# An antibody Fv against a CopY family regulator

The target is a CopY family transcriptional regulator from Planctomycetota.

Target sequence: MARKKSSNAKGTLPPAELDVLACIWKQGPTTARQIRQMMLKYRPMAHGSVVTLLTRLEHKNYVTREKGPVGKAFIYKCKDKPEVVHKKLVKDMLTRVFNGNVNAMINTVRSAAR

Starting Fv, numbered sequentially along each chain: VH: QVQLQQPGTDLVKPGASVKLSCKASGYTFTDYAMHWVKQRPGQGLEWIGNIDPDNGGTNQNEKFKNKATLTVDKSSSTAYMHLSSLTSEDSAVYYCAINNFIEHYWGQGTTLTVSS VL: DIVMTQSQKFMSTSVGDRVSVTCKASQNIGSWLAWYQQKPGQSPKALIYSATNRLSGVPDRFTGSGSGTDFTLTISDVQSEDLTEYFCEQLRYVPLTFGGGTKLEIK

Predicted complex (target, then binder):
């Protein structure tokens, strides 16, 4: 019997997958083509590479896709509100990097933002 | 820039046929289905159908099944709508459009006048 | 066929006002709705997709709301260039169908 997920675990977000997901947070429901265009200035890649990243995000339950009755392209949207994923990412960093030290993390955020 | 270029006007006689064109540029022609829409003054917008430029497959409004035939020429990135057995009811502005739920680009329309 | 009803064909408003254009679908279309603006002699211009999402370049005074069968386009702080025609389109079921349109006029 495959090990059950212990919770709503969604897997980790490599930088490229996070960039793709952030495009959907900014735009709302969108296509792979639109995401590619949004990322062109900071992460240029082939259309097929964007589709691969979206497929991984779908498998990890970060996005869903659907197709309209007359459209050729899949439409991708976030499964959860951005705040849910933001909190998860912050909690992972707090635990793994800062050993639960909230003040150390806050100070680092302030320093990095300068 | 996505552009859909249509001739501005066409004047034809009743009983004739016409082939309206829509030349696409600024994107990969086969990435999007091409939609056609009819607009008569006072009667609003009517969706005629669409065509998948990859395989020529169509979805069509049953109302226009015997009136309109949709085709594409991949080599020129041009979509066509053939209208047959023209009557005054066919006088309208005809638009081609990309209309895929998220992305919306419209041609300027062709004004077709069917008159003796 | 899904009937899209815009119950008011004409609406009078003034520059600076807040106005709401409504659209009702004859059955549940979820969020598969777009709003268009059309000025005389021009092709339609999409404003809102997926019922609530502004397209790029659309001023933030345009807001879409609703889901299912009842949809609203709200224009806050109406400008003179907004005094034109608006219509909705459902994109969930073939044939795709449009509302009959609502013309905003100066009061």
């Amino acid at each position: 019997m495959a090990r059950k997920k212990s919770s709503n675990a969604k897997g980790t977000l490599p930088p490229a997958e996070l960039d793709v997901l952030a495009c959907i947070w900014k735009q709302g429901p969108t296509t792979a083509r639109q995401i590619r265009q949004m990322m062109l200035k900071y992460r240029p890649m082939a259309h097929g590479s964007v589709v691969t990243l979206l497929t991984r995000l779908e498998h990890k339950n970060y996005v869903t896709r659907e197709k309209g009755p007359v459209g050729k392209a899949f439409i991708y949207k976030c499964k959860d509100k951005p705040e849910v994923v933001h909190k998860k990412l912050v909690k992972d960093m707090l635990t793994r990097v800062f050993n639960g030290n909230v003040n150390a993390m806050i100070n680092t955020v302030r320093s990095a933002a300068r | 820039q996505v552009q859909l270029q249509q001739p501005g006007t066409d004047l034809v006689k009743p009983g004739a046929s016409v082939k309206l064109s829509c030349k696409a540029s600024g994107y990969t022609f086969t990435d999007y289905a091409m939609h056609w829409v009819k607009q008569r003054p006072g009667q609003g917008l009517e969706w005629i159908g669409n065509i998948d430029p990859d395989n020529g497959g169509t979805n069509q409004n049953e109302k226009f099944k015997n009136k309109a035939t949709l085709t594409v020429d991949k080599s020129s990135s041009t979509a066509y709508m053939h209208l047959s057995s023209l009557t005054s009811e066919d006088s309208a502005v005809y638009y081609c459009a990309i209309n895929n739920f998220i992305e919306h680009y419209w041609g300027q329309g062709t004004t077709l006048t069917v008159s003796s | 066929d899904i009937v899209m009803t815009q119950s008011q064909k004409f609406m009078s408003t003034s520059v600076g006002d807040r106005v709401s254009v409504t659209c009702k679908a004859s059955q549940n279309i979820g969020s598969w709705l777009a709003w268009y603006q059309q000025k005389p002699g021009q092709s339609p211009k999409a404003l809102i997709y997926s019922a609530t999402n502004r397209l790029s370049g659309v001023p933030d005074r345009f807001t879409g709301s609703g889901s299912g069968t009842d949809f609203t386009l709200t224009i806050s702080d109406v400008q003179s260039e907004d005094l034109t025609e608006y219509f909705c389109e459902q994109l969930r079921y073939v044939p795709l169908t449009f509302g009959g349109g609502t013309k905003l006029e100066i009061k």

All structures and binding changes described here are computer predictions, not measurements.

## CDR-H2 and the VL contacts

Round 1 tries VH Asn59Asp, and predicted affinity holds level. In the template, the best design so far, this CDR-H2 asparagine rests against target Val70. Aspartate only grazes Pro69 and Val70, while VH Asp31 gains a salt bridge to target Arg33. The edit is not kept.

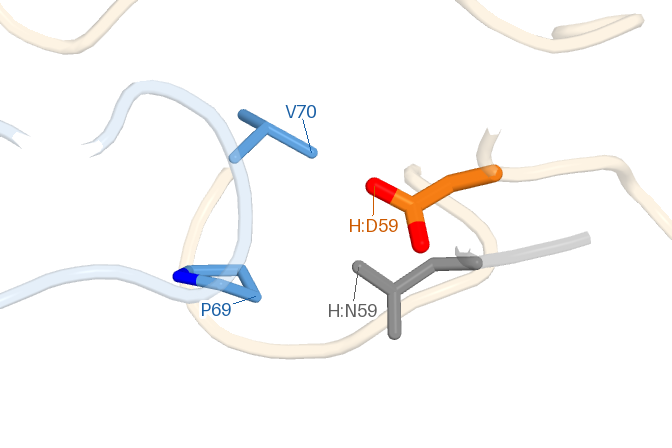
VH Asn59Asp beside target Pro69 and Val70, with the old side chain gray, the new one orange and the target blue. Each close-up shows one of several predicted models, with close polar atoms joined by dashes; only those that persist from model to model count as bonds in the text.

VH Asn59Ser, in round 2, leaves predicted affinity about the same and is set aside. Serine makes no lasting contact with the target, so the asparagine's contact with Val70 seems dispensable.

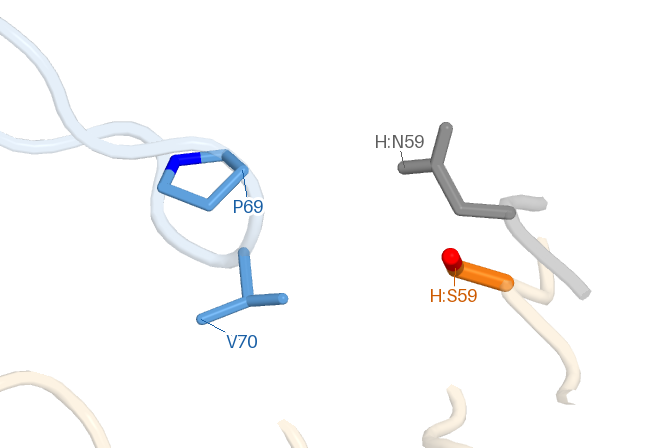
VH Asn59Ser with target Pro69 and Val70.

With VL Tyr49Trp/Asn53Ser in round 3, predicted affinity falls. Framework Tyr49 lies against target Pro29 and hydrogen-bonds to Gln27 and the nearby backbone, whereas Asn53 only brushes that stretch. The variant cannot be placed reliably. Bulkier tryptophan, lacking the hydroxyl, is the likelier cause, though neither edit is tested alone.

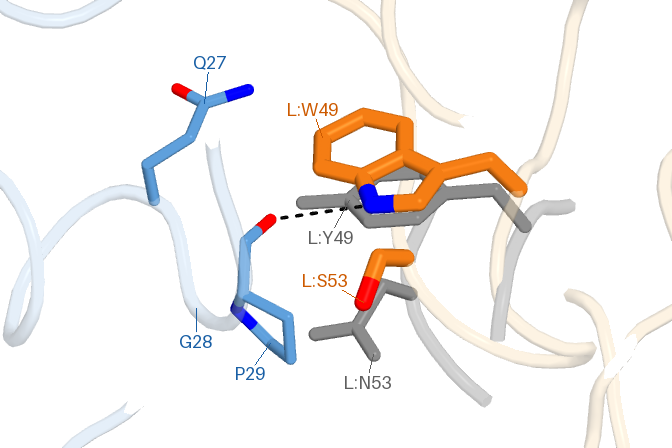
VL Tyr49Trp/Asn53Ser with target Gln27, Gly28 and Pro29.

Round 4 brings VL Trp32Ile/Val94Ile, and predicted affinity falls steeply, again without a dependable pose. Trp32 in CDR-L1 covers target Glu66, Gly68 and Ile75, while Val94 skims Pro69 and Val70. Isoleucine probably cannot replace the broad indole face, although the edit at 94 may contribute. The template stands.

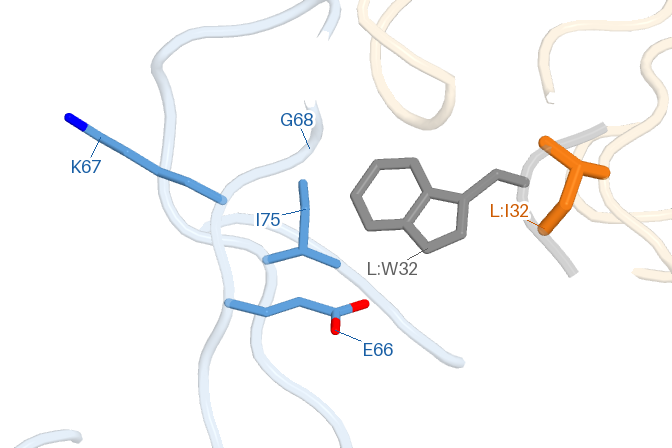
VL Trp32Ile with target Glu66, Lys67, Gly68 and Ile75.

## CDR-H1 and CDR-H3

In round 5, VH Tyr27Gln makes predicted affinity rise. The CDR-H1 tyrosine only grazes target Arg33, and glutamine has no stable contact. Elsewhere, VH Asp31 forms a salt bridge with Arg33 and VH Ile102 meets target Gln27. Removing the ring may let the loop settle better, but the same bridge brings no gain in round 1, so the explanation is incomplete. This variant becomes the template.

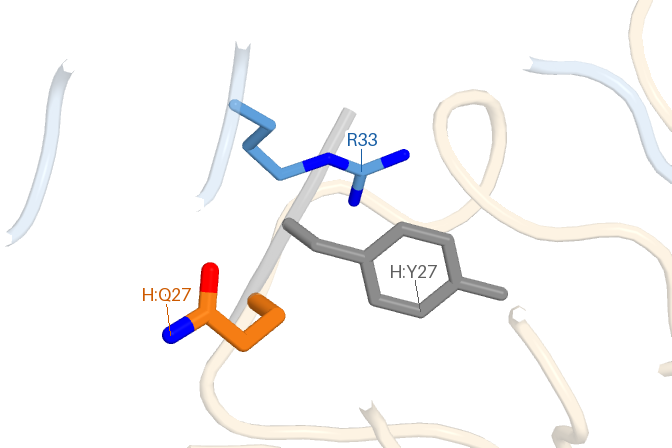
VH Tyr27Gln with target Arg33.

Round 6 combines VH Ile102Leu/VL Tyr93Ser, and predicted affinity falls. At 102 in CDR-H3, leucine keeps isoleucine's contact with target Gln34 but trades Gln27 for Thr30. Either residue at VL 93 just brushes target Pro69. Farther away, VH Asn50 and Asn59 let go of target Val70, and VH Ala33 of target Lys72. A looser hold on that loop may explain the loss, and the pair is not kept.

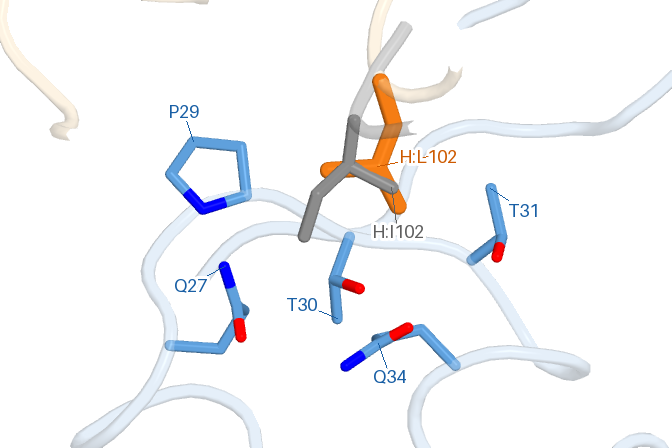
VH Ile102Leu with target Gln27, Pro29, Thr30, Thr31 and Gln34.

Predicted affinity is essentially unchanged by VH Thr30Gln in round 7. Both residues make a backbone hydrogen bond with target Lys72, which plausibly explains the indifference to side chain. Threonine stays.

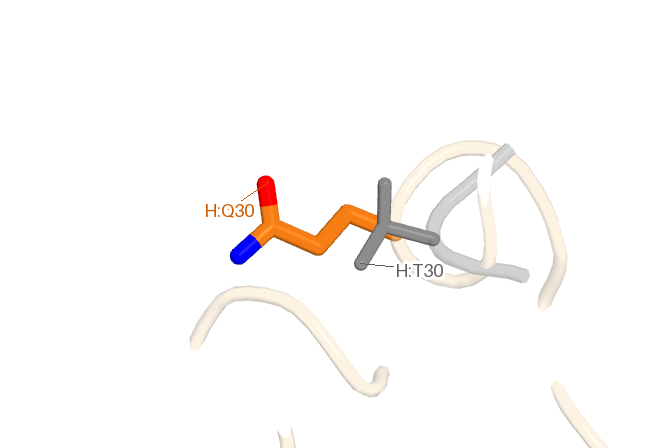
VH Thr30Gln, with no target residue near enough to be drawn.

Round 8 tests VH Asn100Tyr/VH Ile102Leu/VL Tyr93Ser, and predicted affinity rises. Asn100 hardly reaches target Arg33 and Ala73. Tyrosine lies against Gly68, Val70, Gly71, Ala73 and Ile75, and hydrogen-bonds to the backbone of Gly68 and Ala73. Glycines leave the main chain exposed, which suits a flat ring with a polar tip. VH Leu102 contacts target Gln27, Thr30 and Gln34, and VL Ser93 skims Val70.

The pose shifts too. VH Gln27 now hydrogen-bonds to target Arg36 and VH Glu103 to target Thr31, while VH Tyr32 meets Ala73 and the Asp31 salt bridge disappears. Only Asn100Tyr separates this variant from that of round 6, so it earns the credit in this background. All three edits enter the template.

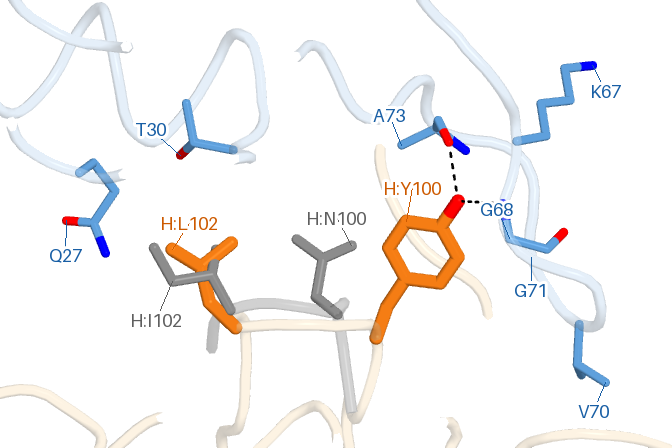
VH Asn100Tyr/Ile102Leu with target residues including Gln27, Thr30, Gly68, Val70 and Ala73.

## CDR-L3 and the VH loop contacts

Under VH Asp54Asn/VH Phe101Gly/VL Arg92Phe in round 9, predicted affinity falls sharply and no trustworthy pose emerges. In the template, Asp54 pairs with target Lys72, Phe101 presses against Pro29 and Ile75, and Arg92 leans on Pro69. Losing a charge or a hydrophobic ring could each be costly, but the effects cannot be separated. None is carried forward.

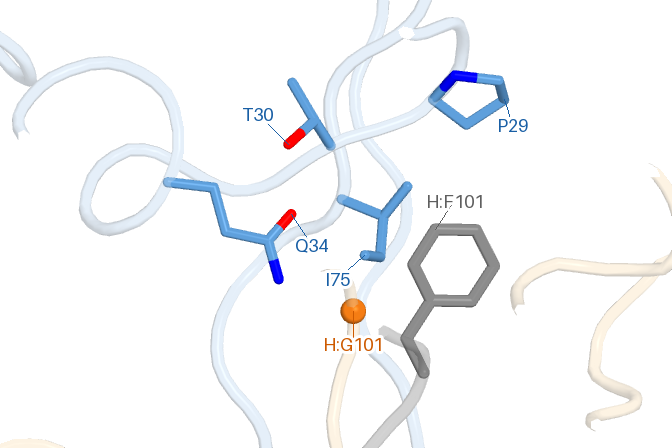
VH Phe101Gly with target Pro29, Thr30, Gln34 and Ile75.

VL Ser93His follows in round 10, with a large fall in predicted affinity. Serine grazes target Val70 and histidine grazes Pro69, so direct contacts explain little. However, VH Gln27 loses target Arg36, VH Tyr32 loses Ala73 and VH Tyr100 loses Val70, while the Asp31 salt bridge returns. Histidine may disturb the pose adopted in round 8, and serine is retained.

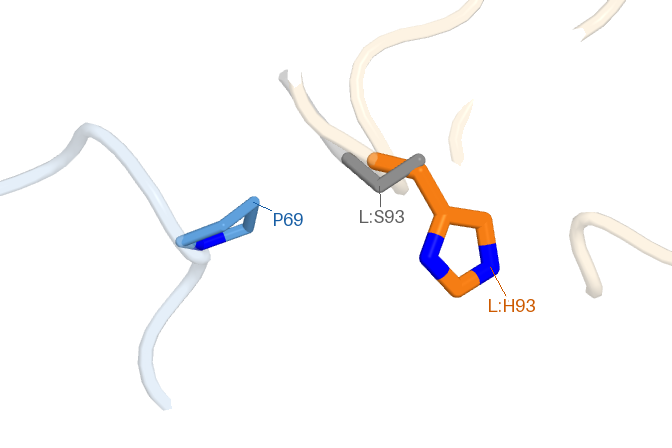
VL Ser93His with target Pro69, the old binder laid onto the new pose.

Round 11, VH Thr30Arg/VL Arg92Ser, barely moves predicted affinity. Arginine at VH 30 loses the backbone hydrogen bond to target Lys72, and serine at VL 92 only brushes the Pro69 that arginine rests on. Neither contact appears essential, and the template is unchanged.

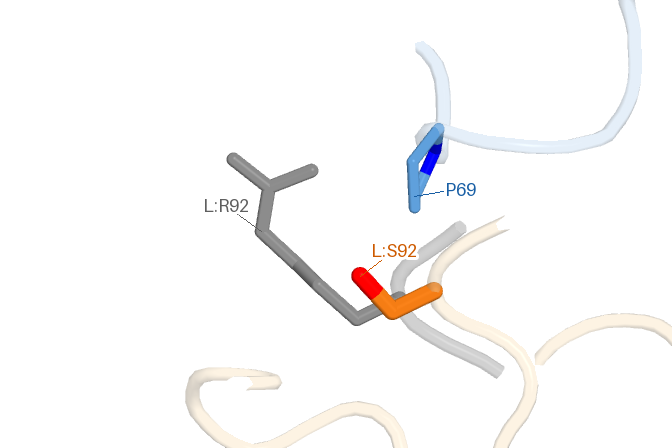
VL Arg92Ser with target Pro69.

## Along CDR-H1

Predicted affinity rises in round 12 with VH Gln27Glu/Phe29Leu. Glutamine's hydrogen bond to target Arg36 gives way to a salt bridge between glutamate and target Arg33. Leu29 also settles against Arg33, where phenylalanine makes no lasting contact. Arginine offers both a charged tip and an aliphatic stem, so an acid and a hydrophobic neighbor plausibly suit it, though their shares are unknown. Both join the template.

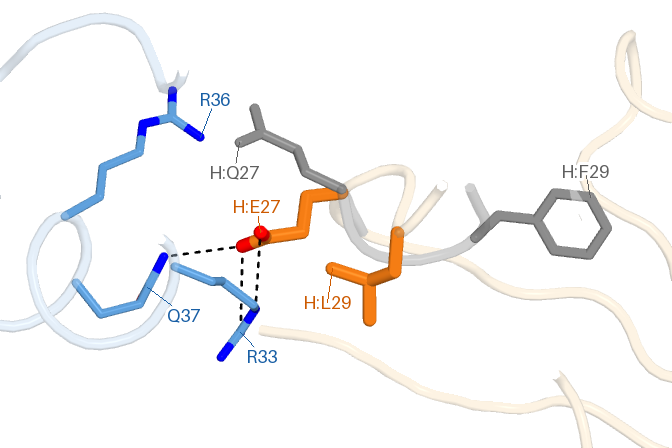
VH Gln27Glu/Phe29Leu with target Arg33, Arg36 and Gln37.

Round 13 introduces VH Tyr32Glu, and predicted affinity falls a long way. Tyrosine rests on target Ala73, whereas glutamate meets Gly71 and hydrogen-bonds to the backbone of Lys72 and Ala73. Meanwhile VH Glu27 loses its packing against target Arg33, VH Tyr100 leaves Ile75 and VH Glu103 releases Thr31. The new hydrogen bonds apparently do not repay these losses, and the edit is dropped.

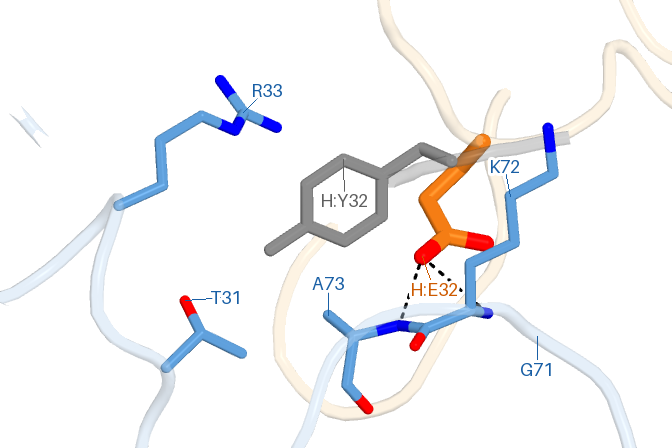
VH Tyr32Glu with target Thr31, Arg33, Gly71, Lys72 and Ala73.

With VH Tyr32Gln in round 14, predicted affinity falls, though less steeply. Glutamine only skims target Arg33, Lys72 and Ala73. VH Leu102 loses target Thr31, and VL Tyr49 its hydrogen bond to target Gln27. Since a neutral replacement also fares worse, the ring itself probably matters, and tyrosine stays.

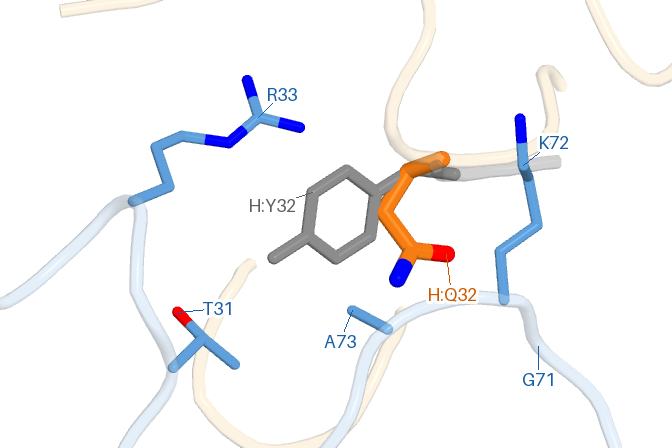
VH Tyr32Gln with target Thr31, Arg33, Gly71, Lys72 and Ala73.

VH Glu27Tyr, in round 15, produces a large fall in predicted affinity and is discarded. The edit removes the acid that pairs with target Arg33, and the complex can no longer be modelled with confidence. Together with round 5, this suggests that a flexible polar side chain fits here better than an aromatic one.

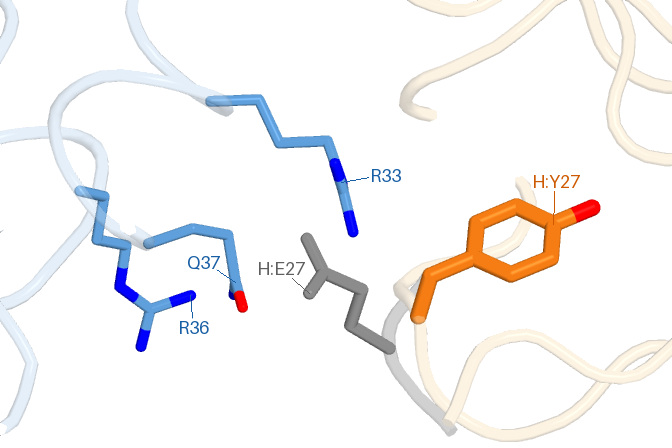
VH Glu27Tyr with target Arg33, Arg36 and Gln37, the variant laid onto the earlier design's pose.

Round 16 applies VH Asp31Glu/VH Tyr32Met/VL Arg92Pro, and predicted affinity falls markedly. Either acid at 31 only grazes target His47, Lys72 and Ala73. Methionine gives up tyrosine's contact with Ala73, while proline preserves the one with Pro69. VL Trp32 loses target Ile75, and VL Val94 and Leu96 lose Val70. Both the missing ring and a proline-constrained CDR-L3 are possible causes, and the edits are not kept.

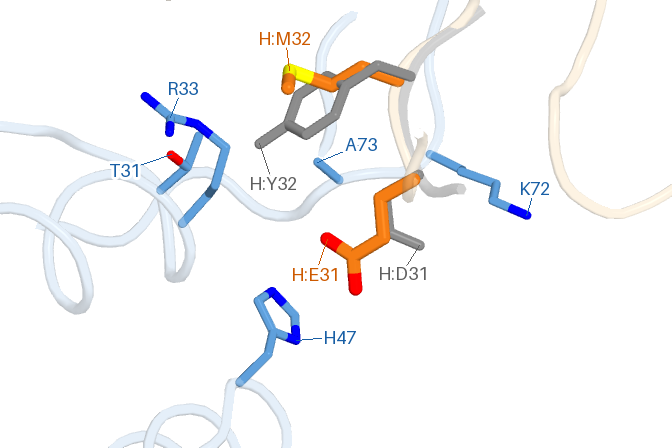
VH Asp31Glu/Tyr32Met with target Thr31, Arg33, His47, Lys72 and Ala73.

## What the target asks of a binder

The best design is the template from round 12, carrying VH Tyr27Glu/Phe29Leu/Asn100Tyr/Ile102Leu and VL Tyr93Ser. Its interface is modelled confidently, and its predicted affinity is far above that of the starting Fv.

Final sequence: VH: QVQLQQPGTDLVKPGASVKLSCKASGETLTDYAMHWVKQRPGQGLEWIGNIDPDNGGTNQNEKFKNKATLTVDKSSSTAYMHLSSLTSEDSAVYYCAINYFLEHYWGQGTTLTVSS VL: DIVMTQSQKFMSTSVGDRVSVTCKASQNIGSWLAWYQQKPGQSPKALIYSATNRLSGVPDRFTGSGSGTDFTLTISDVQSEDLTEYFCEQLRSVPLTFGGGTKLEIK

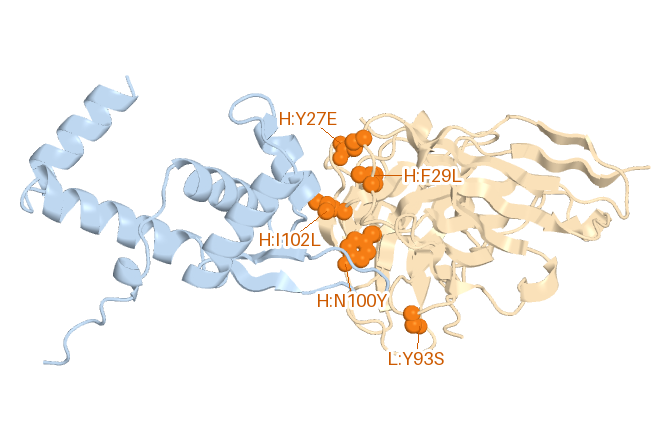
The final complex, with the target pale blue, the binder pale orange and side chains that differ from the start as orange spheres.

The predictions favor aromatic cover for the target stretch from Gly68 to Ile75. VH Tyr100 is central, joining ring contact to backbone hydrogen bonds, supported by VH Tyr32, VH Phe101 and VL Trp32. Aliphatic VL Val94 and Leu96 flank target Val70, while VH Leu102 and VL Tyr49 hold the region around target Gln27.

They also favor acids facing the target's basic residues. VH Glu27 and Glu103 pair with Arg33, aided by contact from VH Leu29 and a hydrogen bond from VH Tyr105, and VH Asp52 and Asp54 pair with Lys72.

VH 30 and 59 tolerate the replacements tried, and VL 92 accepts serine. The predictions argue against tyrosine at VH 27, histidine in place of serine at VL 93, and loss of the ring at VH 32. Changes to VH Asp54, VH Phe101, VL Trp32 and VL Tyr49 also call for caution, though the evidence there comes only from combined edits.